# Side-chain swaps in a nanobody against a Pseudomonas DUF2218 protein

The target is a DUF2218 domain-containing protein from Pseudomonas, possibly represented here by a single domain.

Target sequence: MTVYDAYVNCANPARLMTRLCRHWGHKFTVELDEGRGAVEFPNGRCEFVSEVGLLQVSLRMPEDNQARMQQVVAEHLQRMAGDEPLVIEWRVRLE

The site combines strand residues Tyr7, Asn9, Val49, Glu51, Leu54 and Gln56 with loop residues Val52, Gly53, Glu89 and the tail from Arg91 to Glu95. The binder is a 113-residue nanobody whose recognition loops are called CDR1, CDR2 and CDR3.

Starting nanobody: QVQLVESGGGLVQPGRSLRLSCAASGYTVSDYFNAWYRQAPGKQRELVASIISSGSTNYADSVKGRFTISRDNGKNTVYLQMNSLKPEDTAVYYCNVGLRRYWGQGTQVTVSS

Structure prediction before any mutation:
């Protein structure tokens, strides 16, 4: 298991998180609370933290699944953001 | 080991400026999320300013137009330029990396007549 973080500037991070968690709630177990969210995938977990103008996205998954799932998460975030372009850069979590 | 050391705090009159520095070691500041938070007595620690790896910045509404976060990658240091200081800016200011994961010791800023 490895953890990667992305720090995404966006106009409405709470809305973006909520939309994505609800979208995936049709297929996966989702936790949604004030300023925080999570999605349980079969082999990993994606967590969200909403801050002023920023959404932190964390992906806990086996390393060989990371690239595929990072792309899936990024594409879904961009879809939920509509016309607002997102810059999503993944970094391995500081130990 | 990640280490963050703040400096530059002090007592100043309203309307004056201060520049806070956060000397970082154990990581490259340009690769990660870096932020300044502050905590006034009896209040929760709040985000003041942040800078992500791309260089994009965010600010709390209460400091927009007055505060500027920046970094010097050659010195591995994050800065907070605080202009037009007000008494309500009085707080301990904390340097952060990794969104609430690693913290400096804090530096006191007091704005008073």
């Amino acid at each position: 298991m490895t953890v990667y973080d992305a720090y995404v500037n966006c106009a409405n991070p709470a809305r973006l998180m909520t939309r994505l968690c609800r979208h995936w709630g049709h297929k996966f177990t989702v936790e949604l609370d004030e300023g925080r969210g999570a999605v349980e995938f079969p082999n990993g977990r994606c967590e969200f933290v909403s801050e002023v103008g920023l959404l932190q996205v964390s992906l806990r998954m086996p390393e060989d699944n990371q690239a595929r799932m990072q792309q899936v998460v990024a594409e879904h975030l961009q879809r939920m953001a509509g016309d607002e372009p997102l810059v999503i850069e993944w970094r391995v979590r500081l130990e | 080991q990640v280490q963050l050391v703040e400096s530059g705090g002090g007592l100043v009159q309203p309307g004056r400026s201060l520049r806070l520095s956060c000397a970082a070691s154990g990581y490259t500041v340009s690769d990660y999320f870096n932020a300044w938070y502050r905590q006034a007595p009896g209040k929760q620690r709040e985000l003041v300013a942040s800078i992500i790896s791309s260089g994009s910045t965010n600010y709390a509404d209460s400091v927009k137009g007055r505060f500027t976060i920046s970094r010097d990658n050659g010195k591995n240091t994050v800065y907070l330029q605080m202009n037009s200081l007000k008494p309500e800016d009085t707080a301990v200011y904390y340097c952060n990396v990794g969104l609430r994961r690693y913290w400096g010791q804090g530096t006191q800023v007091t704005v008073s007549s």

Numbering is sequential along each chain. All structures and outcomes here are computed, not measured. Each trial applies swaps to the current lead, the best design so far, and is judged against it.

## Trial 1: p.Tyr59Phe/p.Gly98Ile

Would the p.Tyr59Phe/p.Gly98Ile variant be predicted to bind less well than the starting design?

Result: Yes, far less well. Originally, CDR2 Tyr59 only grazes target Val52, and CDR3 Gly98 sits just within reach of target Tyr7 and Gln56. The variant cannot be placed reliably on the target. Branched isoleucine may crowd a space that suits glycine, but either swap could be responsible.

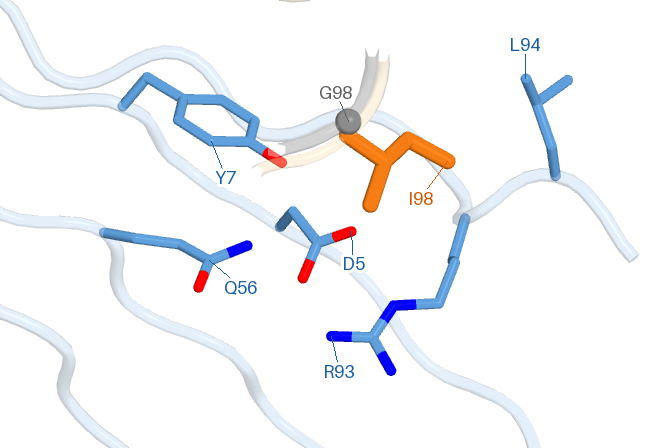
The p.Gly98Ile swap near target Tyr7 and Gln56, with the old residue in gray, the new in orange and the target's in blue. Each close-up shows one of several predicted models, with close polar atoms joined by dashes; some don't hold up in repeat predictions, and the text doesn't count them.

## Trial 2: p.Tyr32Met/p.Ile52Thr

True or false: with p.Tyr32Met/p.Ile52Thr, predicted binding falls short of the current lead's.

Result: True, by a wide margin. In the lead, CDR1 Tyr32 hydrogen-bonds to the backbone of target Val92 and rests against target Leu94, while CDR2 Ile52 brushes target Tyr7, Asn9 and Leu54. Methionine has neither tyrosine's ring nor its hydroxyl, a plausible cost, though the new complex is too uncertain to confirm it.

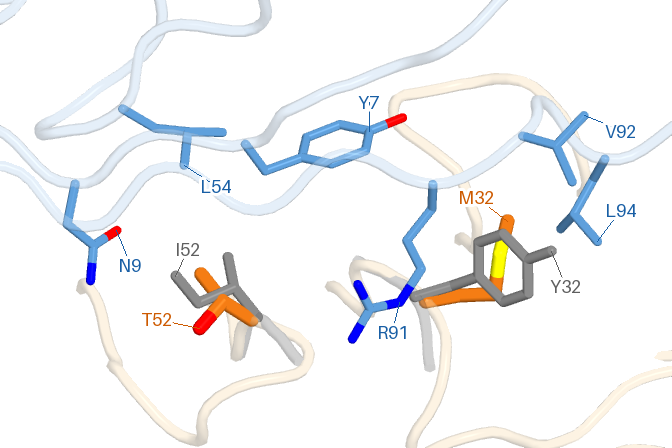
The p.Tyr32Met/p.Ile52Thr variant laid onto the earlier design's pose, near target Tyr7, Leu54, Val92 and Leu94.

## Trial 3: p.Tyr32Phe/p.Arg101Leu

With p.Tyr32Phe/p.Arg101Leu, is modelled binding tightened or loosened?

Result: Greatly loosened, by the look of it. Phenylalanine lacks the hydroxyl that binder Tyr32 offers to target Val92. CDR3 Arg101 lies against target Arg93, despite their like charges, and bonds to the backbone of target Leu94. Leucine would remove that repulsion, but any relief seems outweighed. No trustworthy pose emerges to show the new contacts.

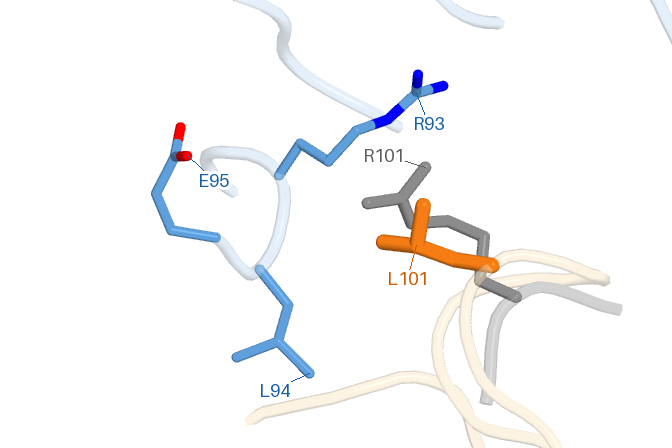
The p.Arg101Leu swap beside target Arg93, Leu94 and Glu95.

## Trial 4: p.Asn58Leu/p.Arg100Tyr

Would you expect p.Asn58Leu/p.Arg100Tyr to help the nanobody engage the target?

Result: No, it is predicted to hinder engagement severely. In CDR2, Leu58 still touches target Gly53 but loses asparagine's hydrogen bonds to that residue's backbone and to target Asn9. In CDR3, Tyr100 meets target Glu51 through packing and a hydrogen bond, where arginine forms a salt bridge. Both polar losses probably contribute.

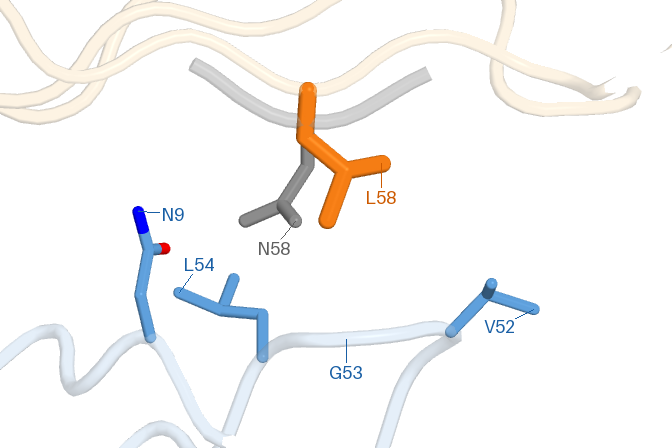
The p.Asn58Leu swap beside target Asn9 and Gly53.

## Trial 5: p.Ser54Thr/p.Asn58Asp

Can you tell me whether p.Ser54Thr/p.Asn58Asp improves or worsens predicted binding?

Result: It worsens it sharply. Binder Ser54 hardly reaches target Glu89, so suspicion falls on the better-connected Asn58. Aspartate has a similar shape, but its charged side chain cannot donate a hydrogen bond to a backbone carbonyl such as that of target Gly53. This remains an inference, as the variant has no dependable placement.

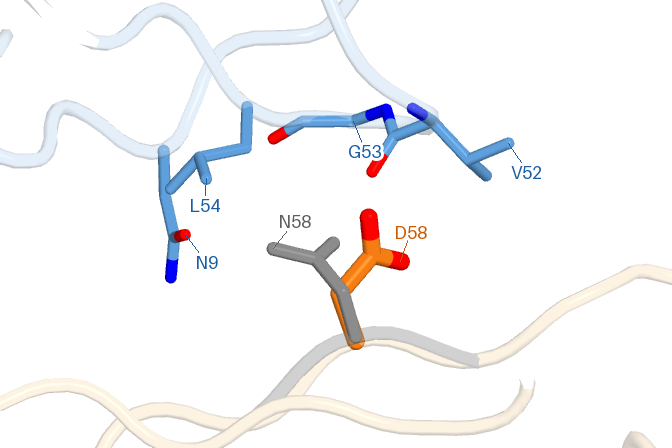
The p.Asn58Asp swap, laid onto the earlier design's pose, near target Asn9 and Gly53.

## Trial 6: p.Tyr102Phe

Does p.Tyr102Phe improve predicted binding?

Result: No, it is roughly neutral. CDR3 Tyr102 leans on target Leu94 and hydrogen-bonds to the backbone of target Glu95. Phenylalanine gives up the bond but packs against both residues, suggesting that the hydroxyl is dispensable here. The starting design is still the current lead.

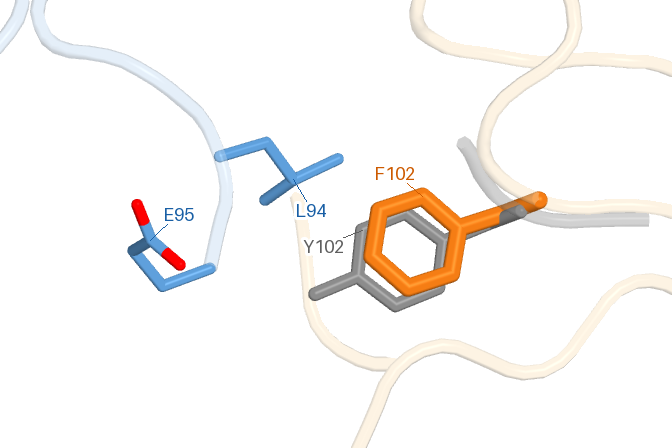
The p.Tyr102Phe swap beside target Leu94 and Glu95.

## Trial 7: p.Phe33Tyr/p.Gly98Asn

Would the p.Phe33Tyr/p.Gly98Asn variant be expected to bind less well than the current lead?

Result: No, it is predicted to bind better, and it becomes the current lead. CDR1 Tyr33 keeps phenylalanine's packing against target Tyr7 and Leu54, while binder Asn98 turns a glancing contact with target Tyr7 into a hydrogen bond. Elsewhere, binder Asp31 gains packing and a salt bridge with target Arg91, and binder Leu47 meets target Val52, although binder Arg101 loses its bond to target Leu94. Neither swap can claim the gain alone.

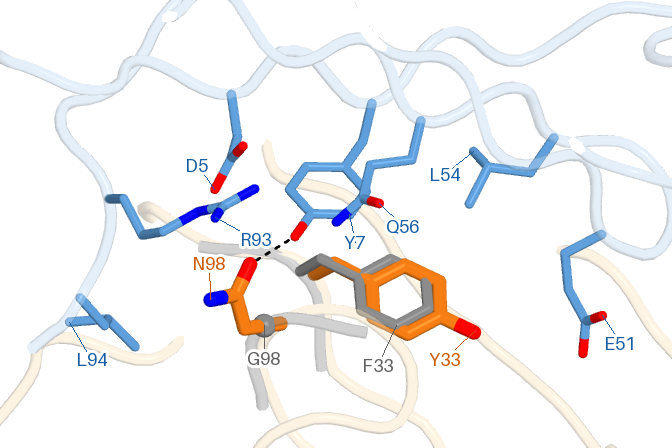
The p.Phe33Tyr/p.Gly98Asn swaps near target Tyr7, Leu54 and Gln56.

## Trial 8: p.Ser53Asn/p.Tyr102Phe

True or false: with p.Ser53Asn/p.Tyr102Phe, the nanobody is no longer predicted to bind as well as the current lead.

Result: False; modelled binding is better, and both swaps carry forward. CDR2 Asn53 hydrogen-bonds to target Glu89, as serine does. Binder Phe102 stays on target Leu94 without the bond to target Glu95, and binder Arg101 regains its bond to the Leu94 backbone. Since p.Tyr102Phe alone is neutral in the starting design, the longer amide at position 53 may be what helps, perhaps only in combination.

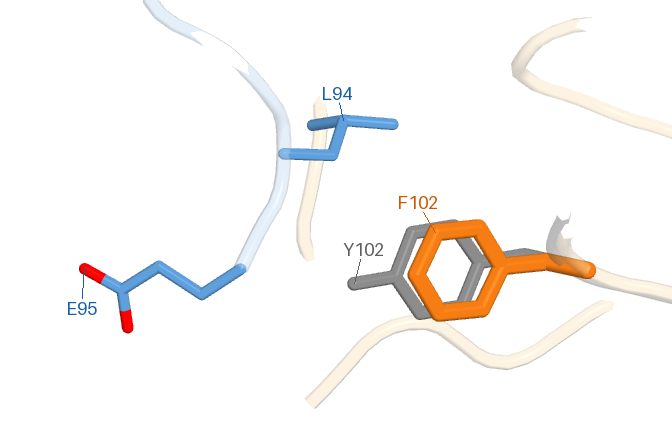
The p.Tyr102Phe swap with target Leu94 and Glu95.

## Trial 9: p.Asn98Gly

With p.Asn98Gly, is computed binding tightened or loosened?

Result: Tightened, it appears, making this the current lead. Restoring glycine sacrifices the hydrogen bond to target Tyr7, leaving only faint contact with it and target Gln56. Meanwhile, binder Arg101 gains a salt bridge with target Glu95. Glycine may let CDR3 settle more comfortably, which also hints that Tyr33 is the useful half of trial 7.

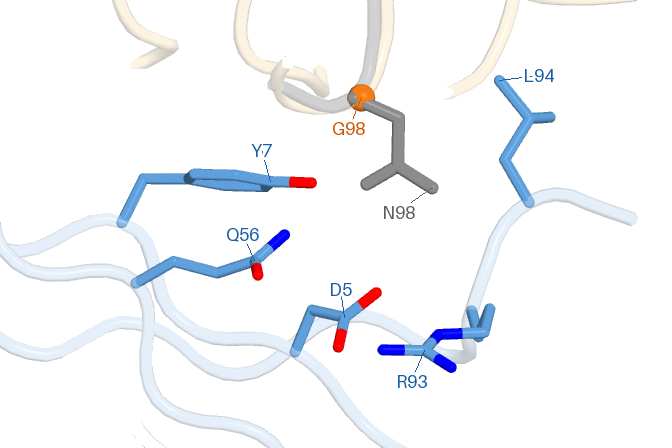
The p.Asn98Gly swap near target Tyr7 and Gln56.

## Trial 10: p.Tyr33Arg/p.Arg101Lys

Would you expect p.Tyr33Arg/p.Arg101Lys to help this binder engage the target?

Result: No, predicted engagement suffers badly. Binder Lys101 keeps the backbone bond to target Leu94 and the salt bridge to target Glu95, but leaves target Arg93. Binder Arg33 still lies against target Tyr7 and Leu54, a largely nonpolar patch that probably suits a ring better than a charge. Binder Asp31 also loses its bridge to target Arg91, and packing by binder Leu47 and Ile52 thins.

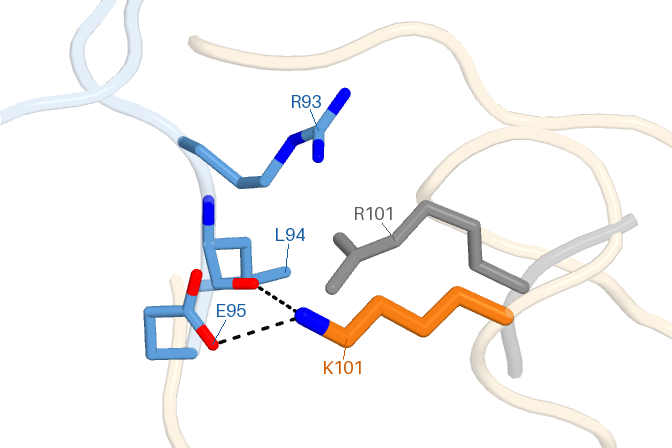
The p.Arg101Lys swap beside target Arg93, Leu94 and Glu95.

## Trial 11: p.Arg100Asn

Can you tell me whether p.Arg100Asn improves or worsens modelled binding?

Result: It worsens it greatly. Binder Arg100 forms a salt bridge with target Glu51, whereas short, neutral asparagine finds no lasting partner. Tyr37 in the nanobody framework loses its hydrogen bond to the same glutamate. As a lone swap, this is good evidence that the long, positive side chain matters.

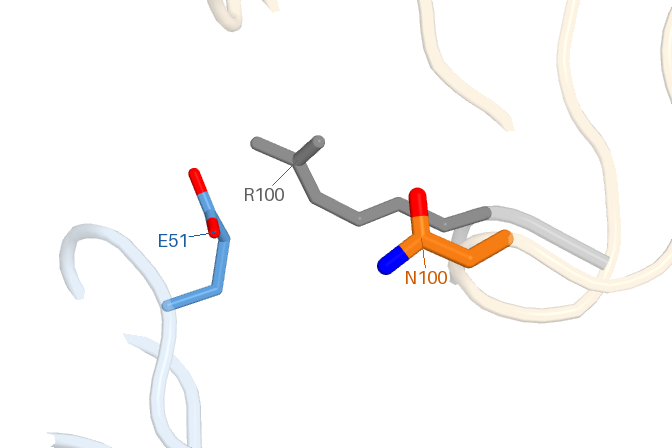
The p.Arg100Asn swap with target Glu51.

## Trial 12: p.Tyr27Trp/p.Asn58Thr

Does p.Tyr27Trp/p.Asn58Thr improve computed binding?

Result: No, it makes it much worse. CDR1 Trp27 covers target Leu94, as tyrosine does. Binder Thr58 keeps the bond to target Asn9 and contact with target Val52, but loses both packing and the backbone bond at target Gly53. Threonine may be too short to span these partners, though tryptophan's bulk could also contribute.

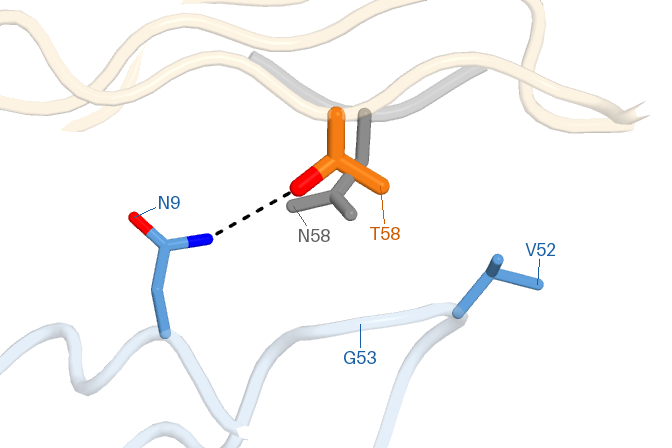
The p.Asn58Thr swap near target Asn9, Val52 and Gly53.

## Trial 13: p.Tyr32Trp

Would the p.Tyr32Trp variant be predicted to bind less well than the current lead?

Result: Yes, less well. The larger ring keeps contact with target Arg91 and Leu94 and also reaches target Tyr7 and Arg93. However, the hydrogen bond to the backbone of target Val92 disappears, and binder Ile52 comes away from target Tyr7 and Leu54. Broader packing apparently does not make up for tyrosine's precise fit.

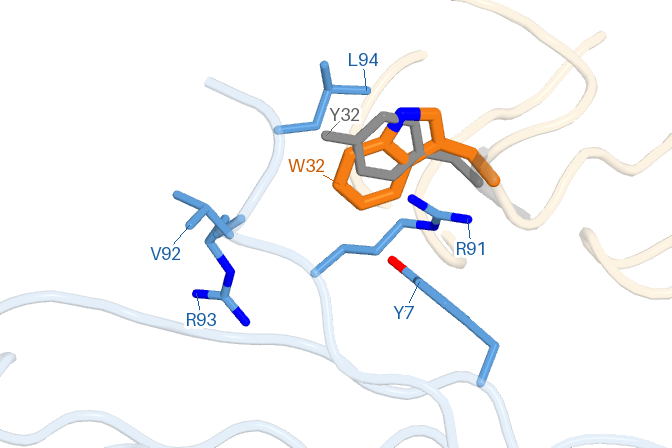
The p.Tyr32Trp swap among target Tyr7, Arg91, Val92, Arg93 and Leu94.

## Trial 14: p.Asn53Thr/p.Phe102Leu

True or false: with p.Asn53Thr/p.Phe102Leu, predicted binding drops below that of the current lead.

Result: True, far below. Binder Thr53 retains a hydrogen bond to target Glu89. Binder Leu102 touches target Leu94 but no longer target Glu95, and binder Tyr37 loses its bond to target Glu51. A flat ring may seat the target's tail better than leucine can, but these modest changes do not fully explain so large a drop.

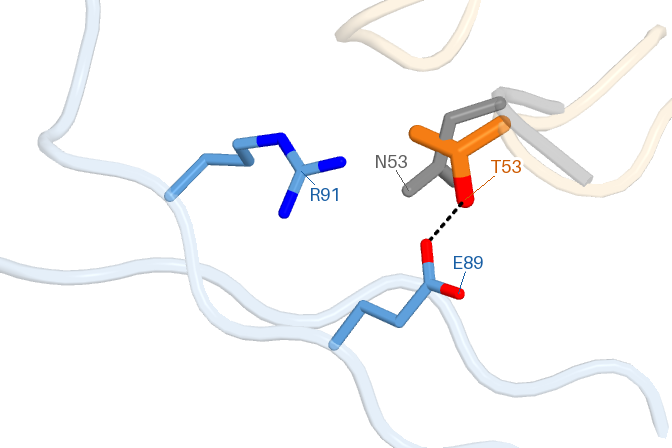
The p.Asn53Thr swap near target Glu89 and Arg91.

## Trial 15: p.Tyr32Phe/p.Phe102Lys

With p.Tyr32Phe/p.Phe102Lys, is predicted binding tightened or loosened?

Result: Much loosened, by the look of it. Binder Phe32 stays against target Leu94 but loses the bond to target Val92 and contact with target Arg91. Binder Lys102 leaves target Leu94 and only skims target Glu95, forming no salt bridge despite their opposite charges. Binder Tyr37 again releases target Glu51. Both swaps plausibly unsettle the tail.

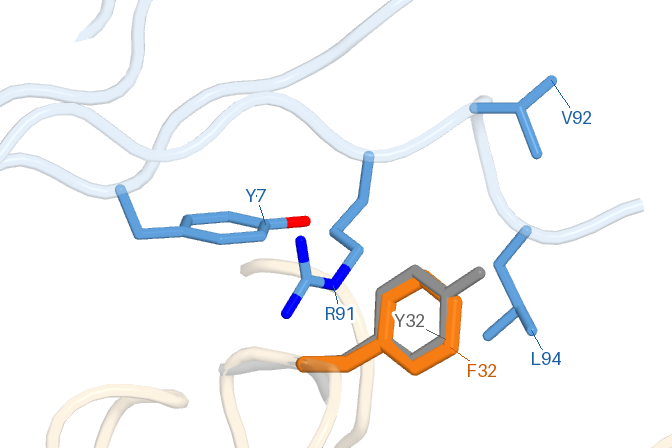
The p.Tyr32Phe swap near target Arg91, Val92 and Leu94.

## Trial 16: p.Arg101Ser

Would you expect p.Arg101Ser to help the nanobody engage the target?

Result: No, it is expected to hinder engagement. Serine removes the positive charge beside target Arg93, but makes no stable contact of its own. Gone are arginine's packing on that residue, its bond to the backbone of target Leu94 and its bridge to target Glu95, along with binder Tyr37's bond to target Glu51. Those interactions seem worth more than the repulsion costs.

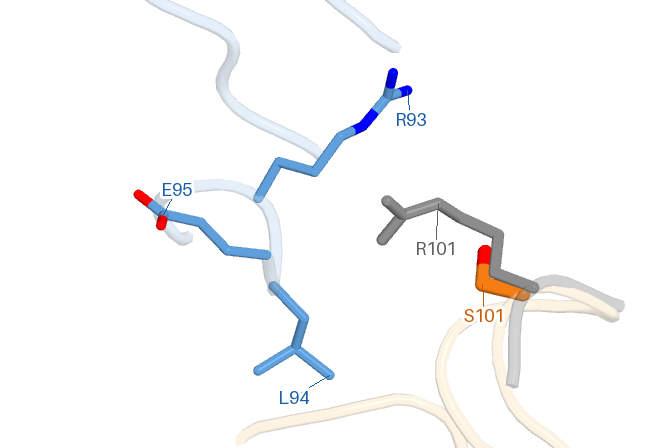
The p.Arg101Ser swap beside target Arg93, Leu94 and Glu95.

## Trial 17: p.Ser56Asn/p.Leu99Ser

Can you tell me whether p.Ser56Asn/p.Leu99Ser improves or worsens predicted binding?

Result: It worsens it by a large margin. CDR2 position 56 touches target Asn9 with either side chain. CDR3 Leu99 spreads across target Val49, Glu51 and Gln56, whereas serine reaches only Gln56, adding a hydrogen bond there. Lost nonpolar coverage is the likelier cause, although neither swap is tested alone.

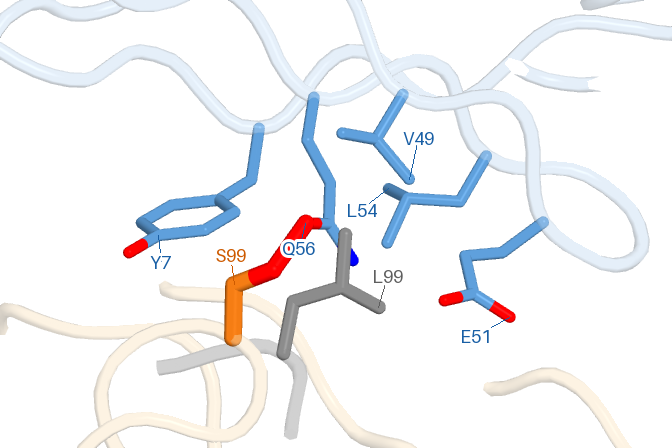
The p.Leu99Ser swap near target Val49, Glu51 and Gln56.

## The combined swaps: p.Phe33Tyr/p.Ser53Asn/p.Tyr102Phe

The best design overall comes from trial 9. It carries these three swaps, with position 98 back to glycine. Its interface is modelled with confidence, and it is predicted to bind far better than the starting nanobody.

Final sequence: QVQLVESGGGLVQPGRSLRLSCAASGYTVSDYYNAWYRQAPGKQRELVASIINSGSTNYADSVKGRFTISRDNGKNTVYLQMNSLKPEDTAVYYCNVGLRRFWGQGTQVTVSS

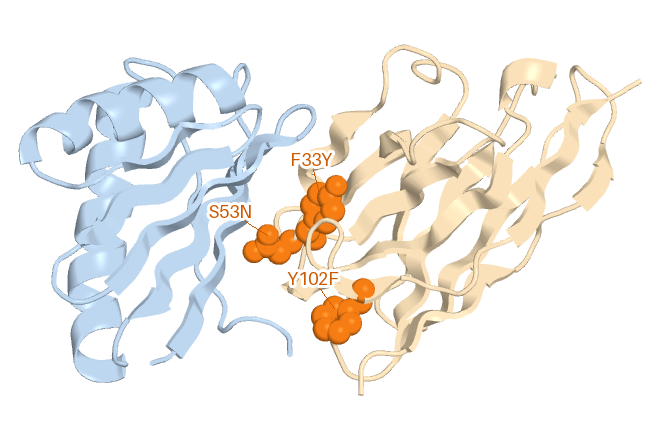
The whole final complex, with the target in pale blue, the binder in pale orange and the p.Phe33Tyr/p.Ser53Asn/p.Tyr102Phe side chains as orange spheres.

## What does this target want from a binder?

At the target's tail, the predictions favor a nonpolar surround for Leu94, built from binder Val2, Tyr27, Tyr32, Val97 and an aromatic ring at 102. They also favor polar partners alongside it: binder Tyr32 for the backbone of target Val92, binder Asp31 for target Arg91, binder Arg101 for target Glu95, and a hydrogen-bond donor such as binder Asn53 for target Glu89.

Across the strands, they favor binder Arg100 paired with target Glu51, supported by binder Tyr37 and the hydrophobic Leu99. Binder Tyr33 suits the patch formed by target Tyr7 and Leu54, the amide of binder Asn58 links target Asn9 and Gly53, and glycine fares best at binder position 98.

Single swaps argue against shortening and neutralizing binder Arg100 or Arg101, enlarging Tyr32, or putting asparagine at 98. Paired swaps warn, less conclusively, against replacing binder Asn58, removing the hydroxyl at 32, shrinking Leu99, charging position 33 or dropping the ring at 102. In these predictions, an extra hydrogen bond or a bigger side chain is no guarantee of a gain, so each is best judged by what happens to the contacts around it.